# A nanobody against Magnetobacterium DNA polymerase III subunit beta

Target sequence: MLQGIDIRPEYLRTLKTLLRRHAPKAEVWAYGSRVSDGGHDSSDLDIVLRSPDDLDRPQENLLTLKEILSESELPIIIDVLDWARVPEAFQREISKDYVIIQSPEAEDSLKQLPETLMS

Starting nanobody: QVQLVESGGGLAKPGGSLRLSCVATGTINGFPREGWYRQAPGKDRELVAEINPPGYINYADSVKGRFTISRDDAKNAVYLQMSDLKSEDTAVYYCNIVLQEDDDDYIGNERYWGQGTRVTVSS

Computed backbone of the complex, before any changes:
């Protein structure tokens, strides 16, 4: 049985493009109601950014990413957290039910990330 | 479909060690997340350790430094090395594989569970 993220395909594509462009080295999880159940068009989409090579390292681009997402054409609120800054108890709650939206790219892959091919 | 077979559970004394094994059979599409969960009597099932693509590892804080998850691709197997065992580690341990389908239009999970292997830590 597939348990999928509750988001319109066009919004998902836009979100993936913005994350790849502005936070390419982050692992990004989606969690919360849009992943577990009970999501709806007005629900926030909850995401958390992680540094898999060092989970204690804070994300330096978080504020910029939040601004980019809020100024985008996405008609839903994207609530962005930093794994390194959330309490351990919340990390455990997030880990119960999530999907991975983005895995980090290798350094060479980032050099080959053409913006026109991603749209 | 995917079938998971756990082994390696048993009785251990405090401070002892056990190694759990999980072998997956069947057709696997995509790159799976693989892990171990446990459920103690009267408690909810909880994550113990998980390997995410492309091999990043997540541990519950209660087992960090004592348990190690690893994978053997050739055998299609996942292991949990448990050291410095404590009575609170007593539980049924379940192997879990999550296959994520991810394309531009959809992201979704399909979960597979083993039947569990019992670990008892007592004097």
């Amino acid at each position: 049985m597939l348990q999928g993220i509750d988001i319109r395909p066009e919004y998902l594509r836009t979100l993936k493009t913005l994350l790849r462009r502005h936070a390419p080295k982050a692992e990004v999880w989606a969690y919360g109601s849009r992943v577990s159940d009970g999501g709806h068009d007005s629900s926030d989409l909850d995401i958390v950014l992680r540094s898999p090579d060092d989970l204690d390292r804070p994300q330096e681009n978080l504020l910029t990413l939040k601004e980019i997402l809020s100024e985008s054409e996405l008609p839903i609120i994207i609530d962005v957290l930093d794994w390194a800054r959330v309490p351990e108890a919340f990390q455990r709650e997030i880990s119960k039910d999530y999907v991975i939206i983005q895995s980090p790219e290798a350094e060479d892959s980032l050099k080959q990330l053409p913006e026109t091919l991603m749209s | 479909q995917v079938q998971l077979v756990e082994s390696g559970g048993g009785l251990a004394k405090p401070g002892g060690s056990l190694r759990l094994s999980c072998v997956a059979t069947g057709t696997i599409n995509g790159f799976p997340r693989e892990g171990w969960y446990r459920q103690a009597p009267g408690k909810d099932r909880e994550l113990v350790a998980e390997i995410n693509p492309p091999g990043y590892i997540n541990y519950a804080d209660s087992v960090k430094g004592r348990f190690t998850i690893s994978r053997d691709d050739a055998k299609n197997a996942v292991y949990l090395q448990m050291s410095d065992l404590k009575s609170e580690d007593t539980a049924v341990y379940y192997c879990n594989i999550v296959l994520q389908e991810d394309d531009d239009d959809y992201i979704g999970n399909e979960r597979y569970w083993g039947q569990g292997t019992r670990v008892t830590v007592s004097s």

The site on this polymerase subunit comprised the N-terminal strand, the helix carrying Arg13 and Lys16, and the stretch from Tyr98 to Ile101. The nanobody's CDR3 paired backbone to backbone with target Gln3 and Ile5, while CDR1 and CDR2 gathered around target Tyr98. Numbering is sequential along each chain, not by an antibody scheme. All structures and binding effects here were computed, not measured.

## CDR3 along the target's strands

Round 1 introduced p.Asn109Lys, where the asparagine had hydrogen bonded to the backbones of target Gln3 and Tyr98. In predicted binding, the mutant was superior to the starting design and became the reference, the design on which further mutations were made. Lys109 kept the Gln3 pairing, reached target Val35 and Val99, and formed a salt bridge with Asp97. Its length and charge probably suited a hydrophobic patch beside an acid.

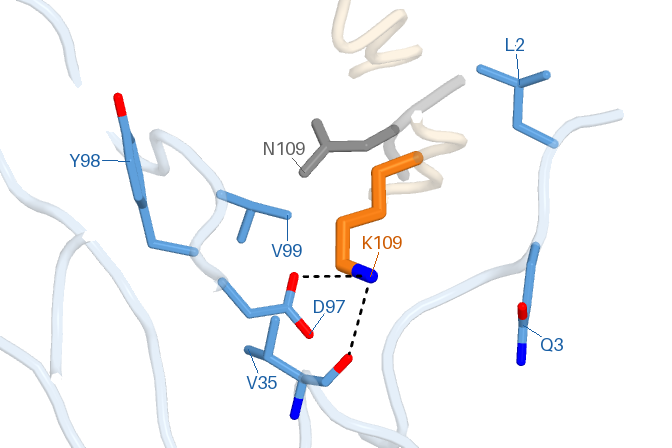
The p.Asn109Lys site, with the old side chain gray, the new one orange, and target residues including Val35, Asp97 and Val99 blue. The close-ups each come from a single predicted structure, whose polar contacts are dashed; the description keeps to bonds found in a majority of the models.

Round 2 combined p.Pro53Arg + p.Asp103Thr + p.Ile107Val. Pro53 had grazed target Ile100, the Asp103 backbone had bonded to target Lys16, and Ile107 had sat among target Ile5, Leu12, Lys16, Val99 and Ile101. The set was expected to leave binding much as it was, and was not kept. Arg53 found no steady partner and Val107 lost Lys16 and Ile101, but the backbone bonds survived, perhaps explaining the tolerance.

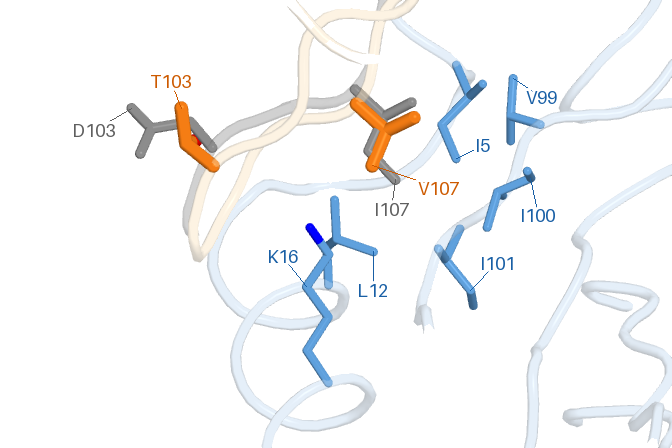
Mutations p.Ile107Val and p.Asp103Thr near target Ile5, Leu12, Lys16 and Val99.

Round 3 tried p.Gln100Asn + p.Ile107Val + p.Gly108Tyr. Gln100 had rested on target Val99 and bonded to the Ile100 backbone, Ile107 had filled its hydrophobic patch, and Gly108 had skimmed target Leu2 to Gly4. The combination appeared severely detrimental to modelled binding and was dropped. No reliable pose emerged, so contacts could not assign blame.

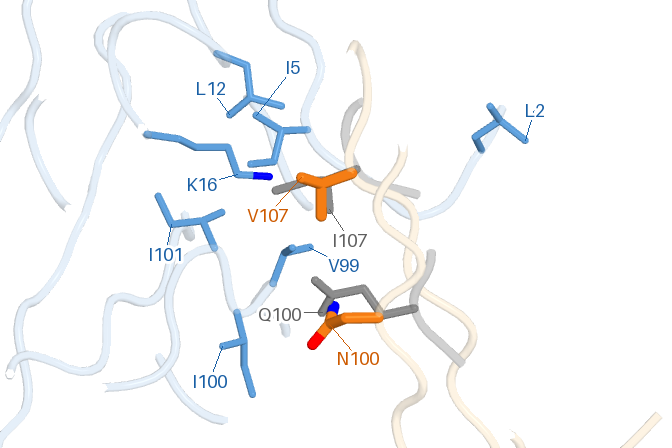
Mutations p.Ile107Val and p.Gln100Asn with target Leu12, Val99, Ile100 and Ile101.

## CDR2 and the surface around target Ile100

Round 4 made p.Tyr56Phe, removing the hydroxyl from a ring lying against target Pro52 and Pro104. The mutant was predicted to be an inferior binder, and the reference stayed. The pose shifted, the ring moved to target Leu55 and Trp83, and binder Glu50 lost its hydrogen bond to target Tyr98. Binder Arg33 and Asn52 also left target Ile100, and these losses may have outweighed the new contacts.

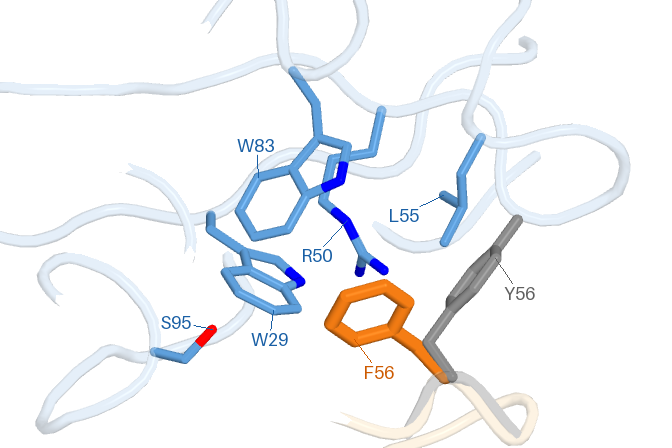
Mutation p.Tyr56Phe near target Trp29, Leu55 and Trp83, with the old binder laid onto the new pose.

Round 5 tested p.Gln100Asn alone, shortening the residue that met target Val99 and the Ile100 backbone. It was expected to weaken binding greatly and was discarded. Asn100 kept the hydrogen bond but leaned on Ile100 instead of Val99, and in the shifted pose binder Arg33 and Asn52 lost Ile100. Plausibly, the shorter amide could hold that bond only by displacing neighboring loops in this arrangement.

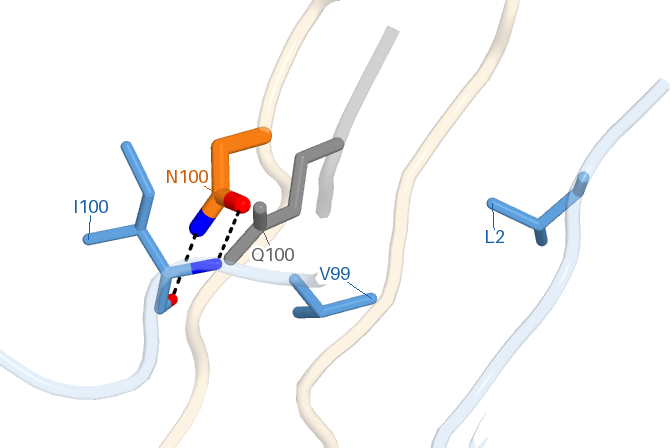
Mutation p.Gln100Asn beside target Leu2, Val99 and Ile100.

Round 6 brought together p.Asn29Asp + p.Gln100Asn + p.Gly108Tyr. Asn29 had no lasting contact, Gln100 lay at target Val99 and Ile100, and Gly108 brushed the N-terminal strand. In the model the set appeared highly detrimental, and the reference stood. The complex could not be placed with confidence, though round 5 suggested that Asn100 contributed.

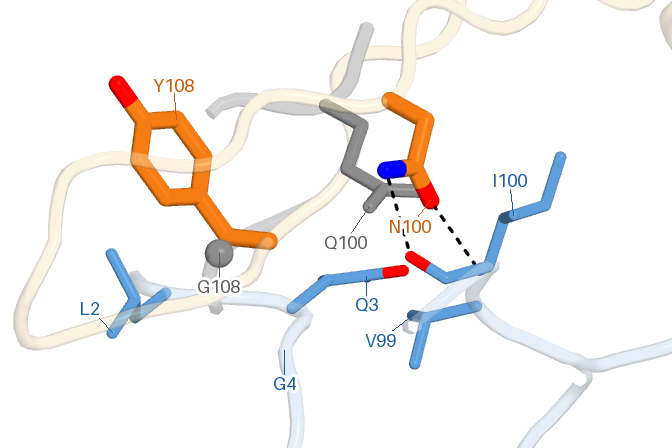
Mutations p.Gln100Asn and p.Gly108Tyr with target Leu2 to Gly4, Val99 and Ile100.

## Contacts across the three loops

Round 7 applied p.Arg33Tyr + p.Pro54Asp + p.Tyr56Trp. Arg33 had hydrogen bonded to target Tyr98 and lain against it and Ile100, Pro54 had grazed target Ser103, and Tyr56 had met target Pro52 and Pro104. Predicted binding was far inferior to the reference, and the set was dropped. There was no trustworthy pose; losing the arginine's bonds was one possible cause.

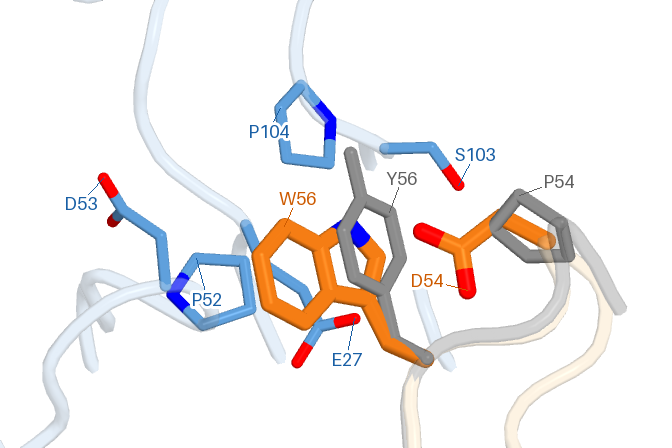
Mutations p.Tyr56Trp and p.Pro54Asp laid onto the earlier pose, near target Pro52, Ser103 and Pro104.

Round 8 carried p.Asn52Thr + p.Tyr106Arg + p.Arg111Ile. Asn52 had touched target Ile100, Tyr106 had packed and hydrogen bonded along the N-terminal strand, and Arg111 had bonded to the backbone of target Lys96. Binding was expected to stay about level, so the reference remained. The new residues made only glancing contact, but binder Ile107 and Lys109 found backbone partners in target Gly4 and Leu2, which may have compensated.

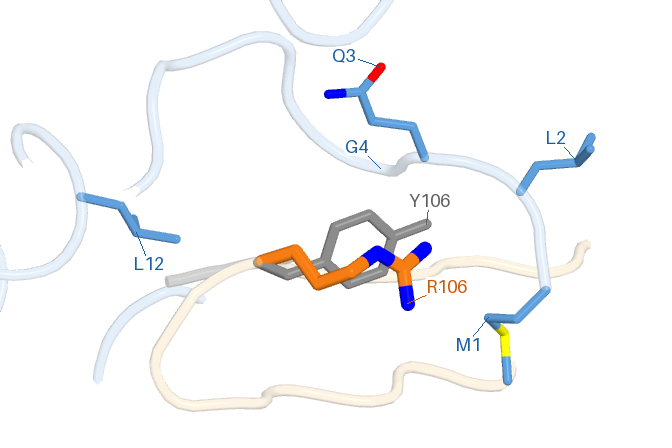
Mutation p.Tyr106Arg beside target Met1 to Gly4 and Leu12.

Round 9 made p.Gln100Leu + p.Glu101Lys + p.Asp104Lys. Gln100 and Glu101 had bonded to the backbones of target Ile100 and Leu2 respectively, while Asp104 hovered near target Arg13 and Lys16. The mutations appeared very damaging to computed binding and were not retained. No dependable pose was found. Leucine's inability to hydrogen bond through its side chain, or lysine beside a basic helix, could have been responsible.

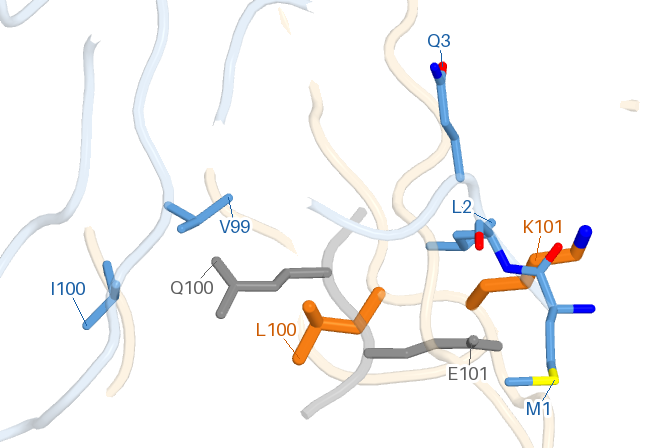
Mutations p.Gln100Leu and p.Glu101Lys laid onto the earlier pose, with target Leu2, Val99 and Ile100.

Round 10 placed p.Gly30Ile at a CDR1 position without a stable target contact. The modelled binder was on par with the reference, which was kept. Isoleucine found no partner either, presumably lying too far from the target to matter.

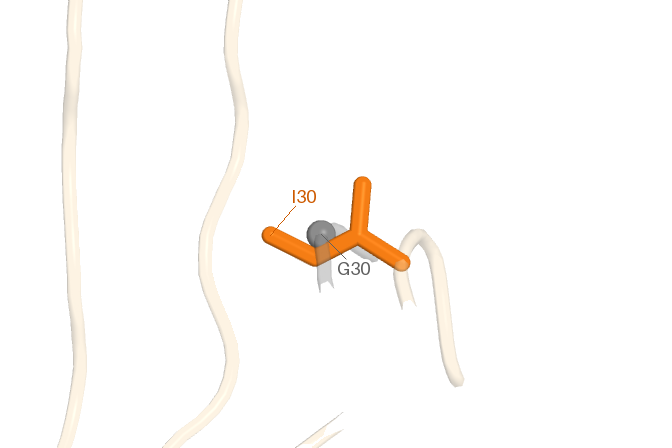
Mutation p.Gly30Ile, with the old binder laid onto the new pose and no target residue close enough to draw.

Round 11 joined p.Asn29Asp + p.Pro32Leu + p.Ile107Val. Neither CDR1 residue had engaged the target steadily, whereas Ile107 occupied the patch around target Leu12. The set was expected to improve binding and became the reference. Leu32 settled against target Tyr98 and Val99, Asp29 stayed free, and Val107 kept its backbone bond with less packing. The pose shifted: binder Arg33 traded packing on target Tyr98 and Ile100 for a salt bridge with Asp97, and binder Asn52 bonded to the backbone of target Ser95. Leucine's hydrophobic contact was a plausible driver, but it was never tested alone.

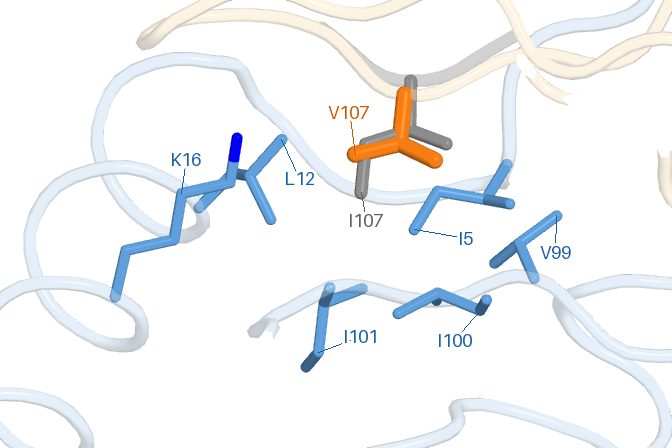
Mutation p.Ile107Val among target Ile5, Leu12, Lys16 and Val99.

## The N-terminal strand and the CDR2 face

Round 12 isolated p.Gly108Tyr, where glycine had lightly touched target Leu2 to Ile5. It appeared detrimental to predicted binding and was set aside. The ring gained little contact, while binder Tyr106 lost its bond to target Gly4 and binder Asp103 its bond to target Lys16. The rigid bulk may have disturbed the surrounding loop.

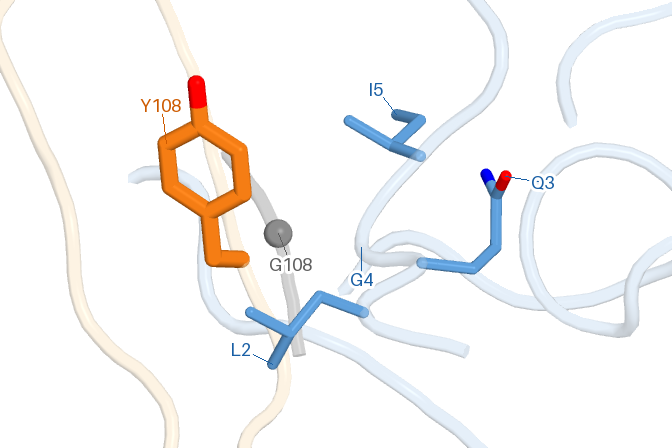
Mutation p.Gly108Tyr alongside target Leu2, Gln3, Gly4 and Ile5.

Round 13 combined p.Pro53Arg + p.Tyr56Phe + p.Gln100Asn. In the current pose, Pro53 grazed target Tyr98, Tyr56 lay on target Trp83, Arg92 and Ser95, and Gln100 held target Val99 and Ile100. The mutant was predicted to be the superior binder and became the reference. Arg53 formed a salt bridge with target Glu27 and touched Ile100, despite the like charge of target Arg50 nearby. Phe56 extended its packing to target Glu88 and Gln91, and Asn100 kept the hydrogen bond. Phe56 and Asn100 had each fared poorly alone, so the pose from round 11, the company of Arg53, or both probably changed what fitted.

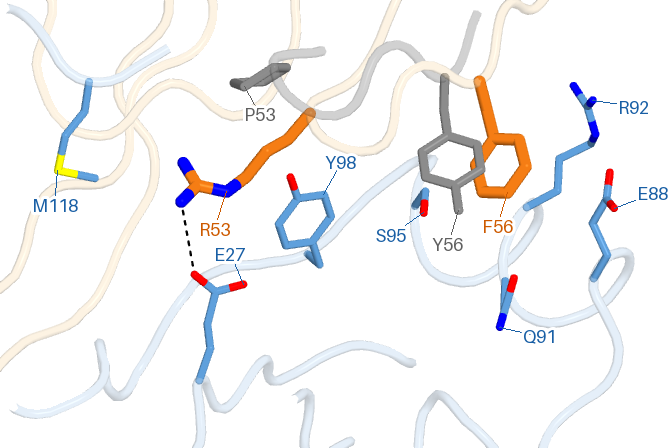
Mutations p.Tyr56Phe and p.Pro53Arg with target Glu27, Glu88, Gln91, Arg92 and Ser95.

Round 14 tried p.Gly108Arg, at the glycine skimming target Gln3 to Ile5 and Val99. It was expected to leave binding essentially unchanged and was not adopted. Arginine only brushed the strand, and binder Tyr106 lost hold of target Gly4. A flexible chain was perhaps easier to accommodate here than a tyrosine ring.

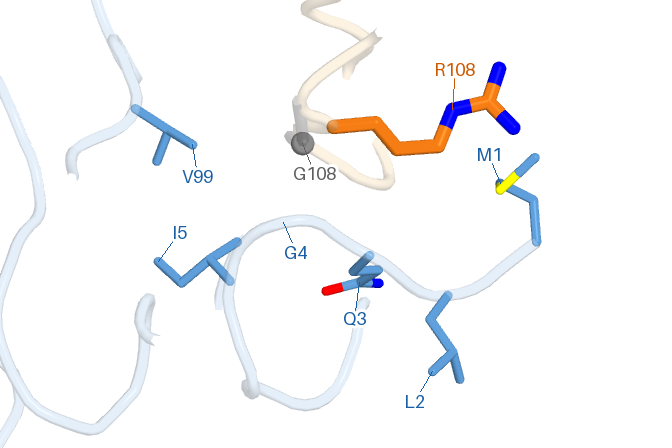
Mutation p.Gly108Arg near target Met1 to Ile5 and Val99.

Round 15 made p.Asp29Asn + p.Phe56Tyr + p.Asp105Ala. Asp29 had no steady partner, Phe56 lay against target Trp83 and the helix around Gln91, and Asp105 formed a salt bridge with target Arg13. The set appeared strongly detrimental to modelled binding and was rejected. Tyr56 gained a hydrogen bond to Gln91 but left Trp83. Ala105 touched target Pro9 and Arg13, binder Asp104 took over the salt bridge, and binder Arg33 lost its own with target Asp97. Those losses probably mattered, but no single mutation could be blamed.

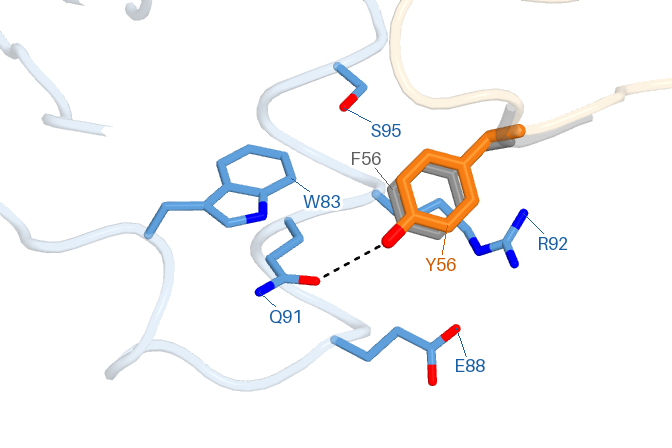
Mutation p.Phe56Tyr with target Trp83, Glu88, Gln91, Arg92 and Ser95.

## The whole interface

The best design came from round 13 and was predicted to bind far better than the start, with a confidently modelled interface. It carried p.Asn29Asp + p.Pro32Leu + p.Pro53Arg + p.Tyr56Phe + p.Gln100Asn + p.Ile107Val + p.Asn109Lys.

Final sequence: QVQLVESGGGLAKPGGSLRLSCVATGTIDGFLREGWYRQAPGKDRELVAEINRPGFINYADSVKGRFTISRDDAKNAVYLQMSDLKSEDTAVYYCNIVLNEDDDDYVGKERYWGQGTRVTVSS

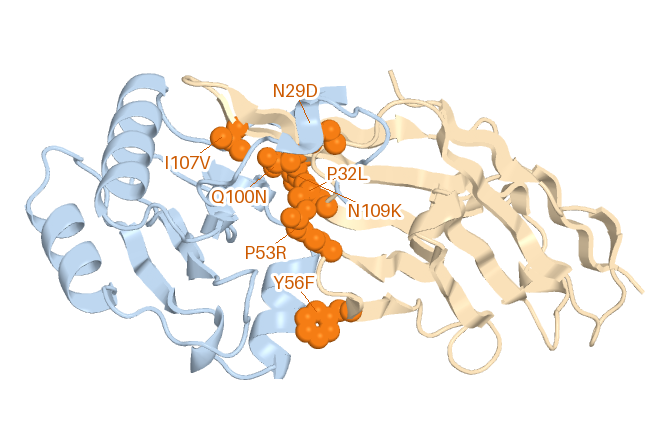
The final complex, with the target pale blue, the binder pale orange and side chains that differ from the start as orange spheres.

The predictions favored a CDR3 paired with the target's N-terminal backbone, with valine or isoleucine at binder position 107 against target Leu12 and Val99. Lysine at 109, reaching target Asp97, was the only gain traced to a single mutation. Acids at binder 102 and 105 matched target Lys16 and Arg13, and an amide at 100 bonded to the backbone of target Ile100, its suitable length depending on context. In the other loops, the favored combination put Leu32 on target Tyr98, Arg33 and Arg53 opposite target Asp97 and Glu27, and Phe56 against target Trp83.

The predictions disfavored tyrosine at binder 108, along with combinations that replaced Arg33 or Asp105, or put leucine at 100 and lysines in the acidic part of CDR3. They supported Phe56 and Asn100 only alongside Arg53 in the shifted pose, and argued against either as a lone mutation in the earlier one.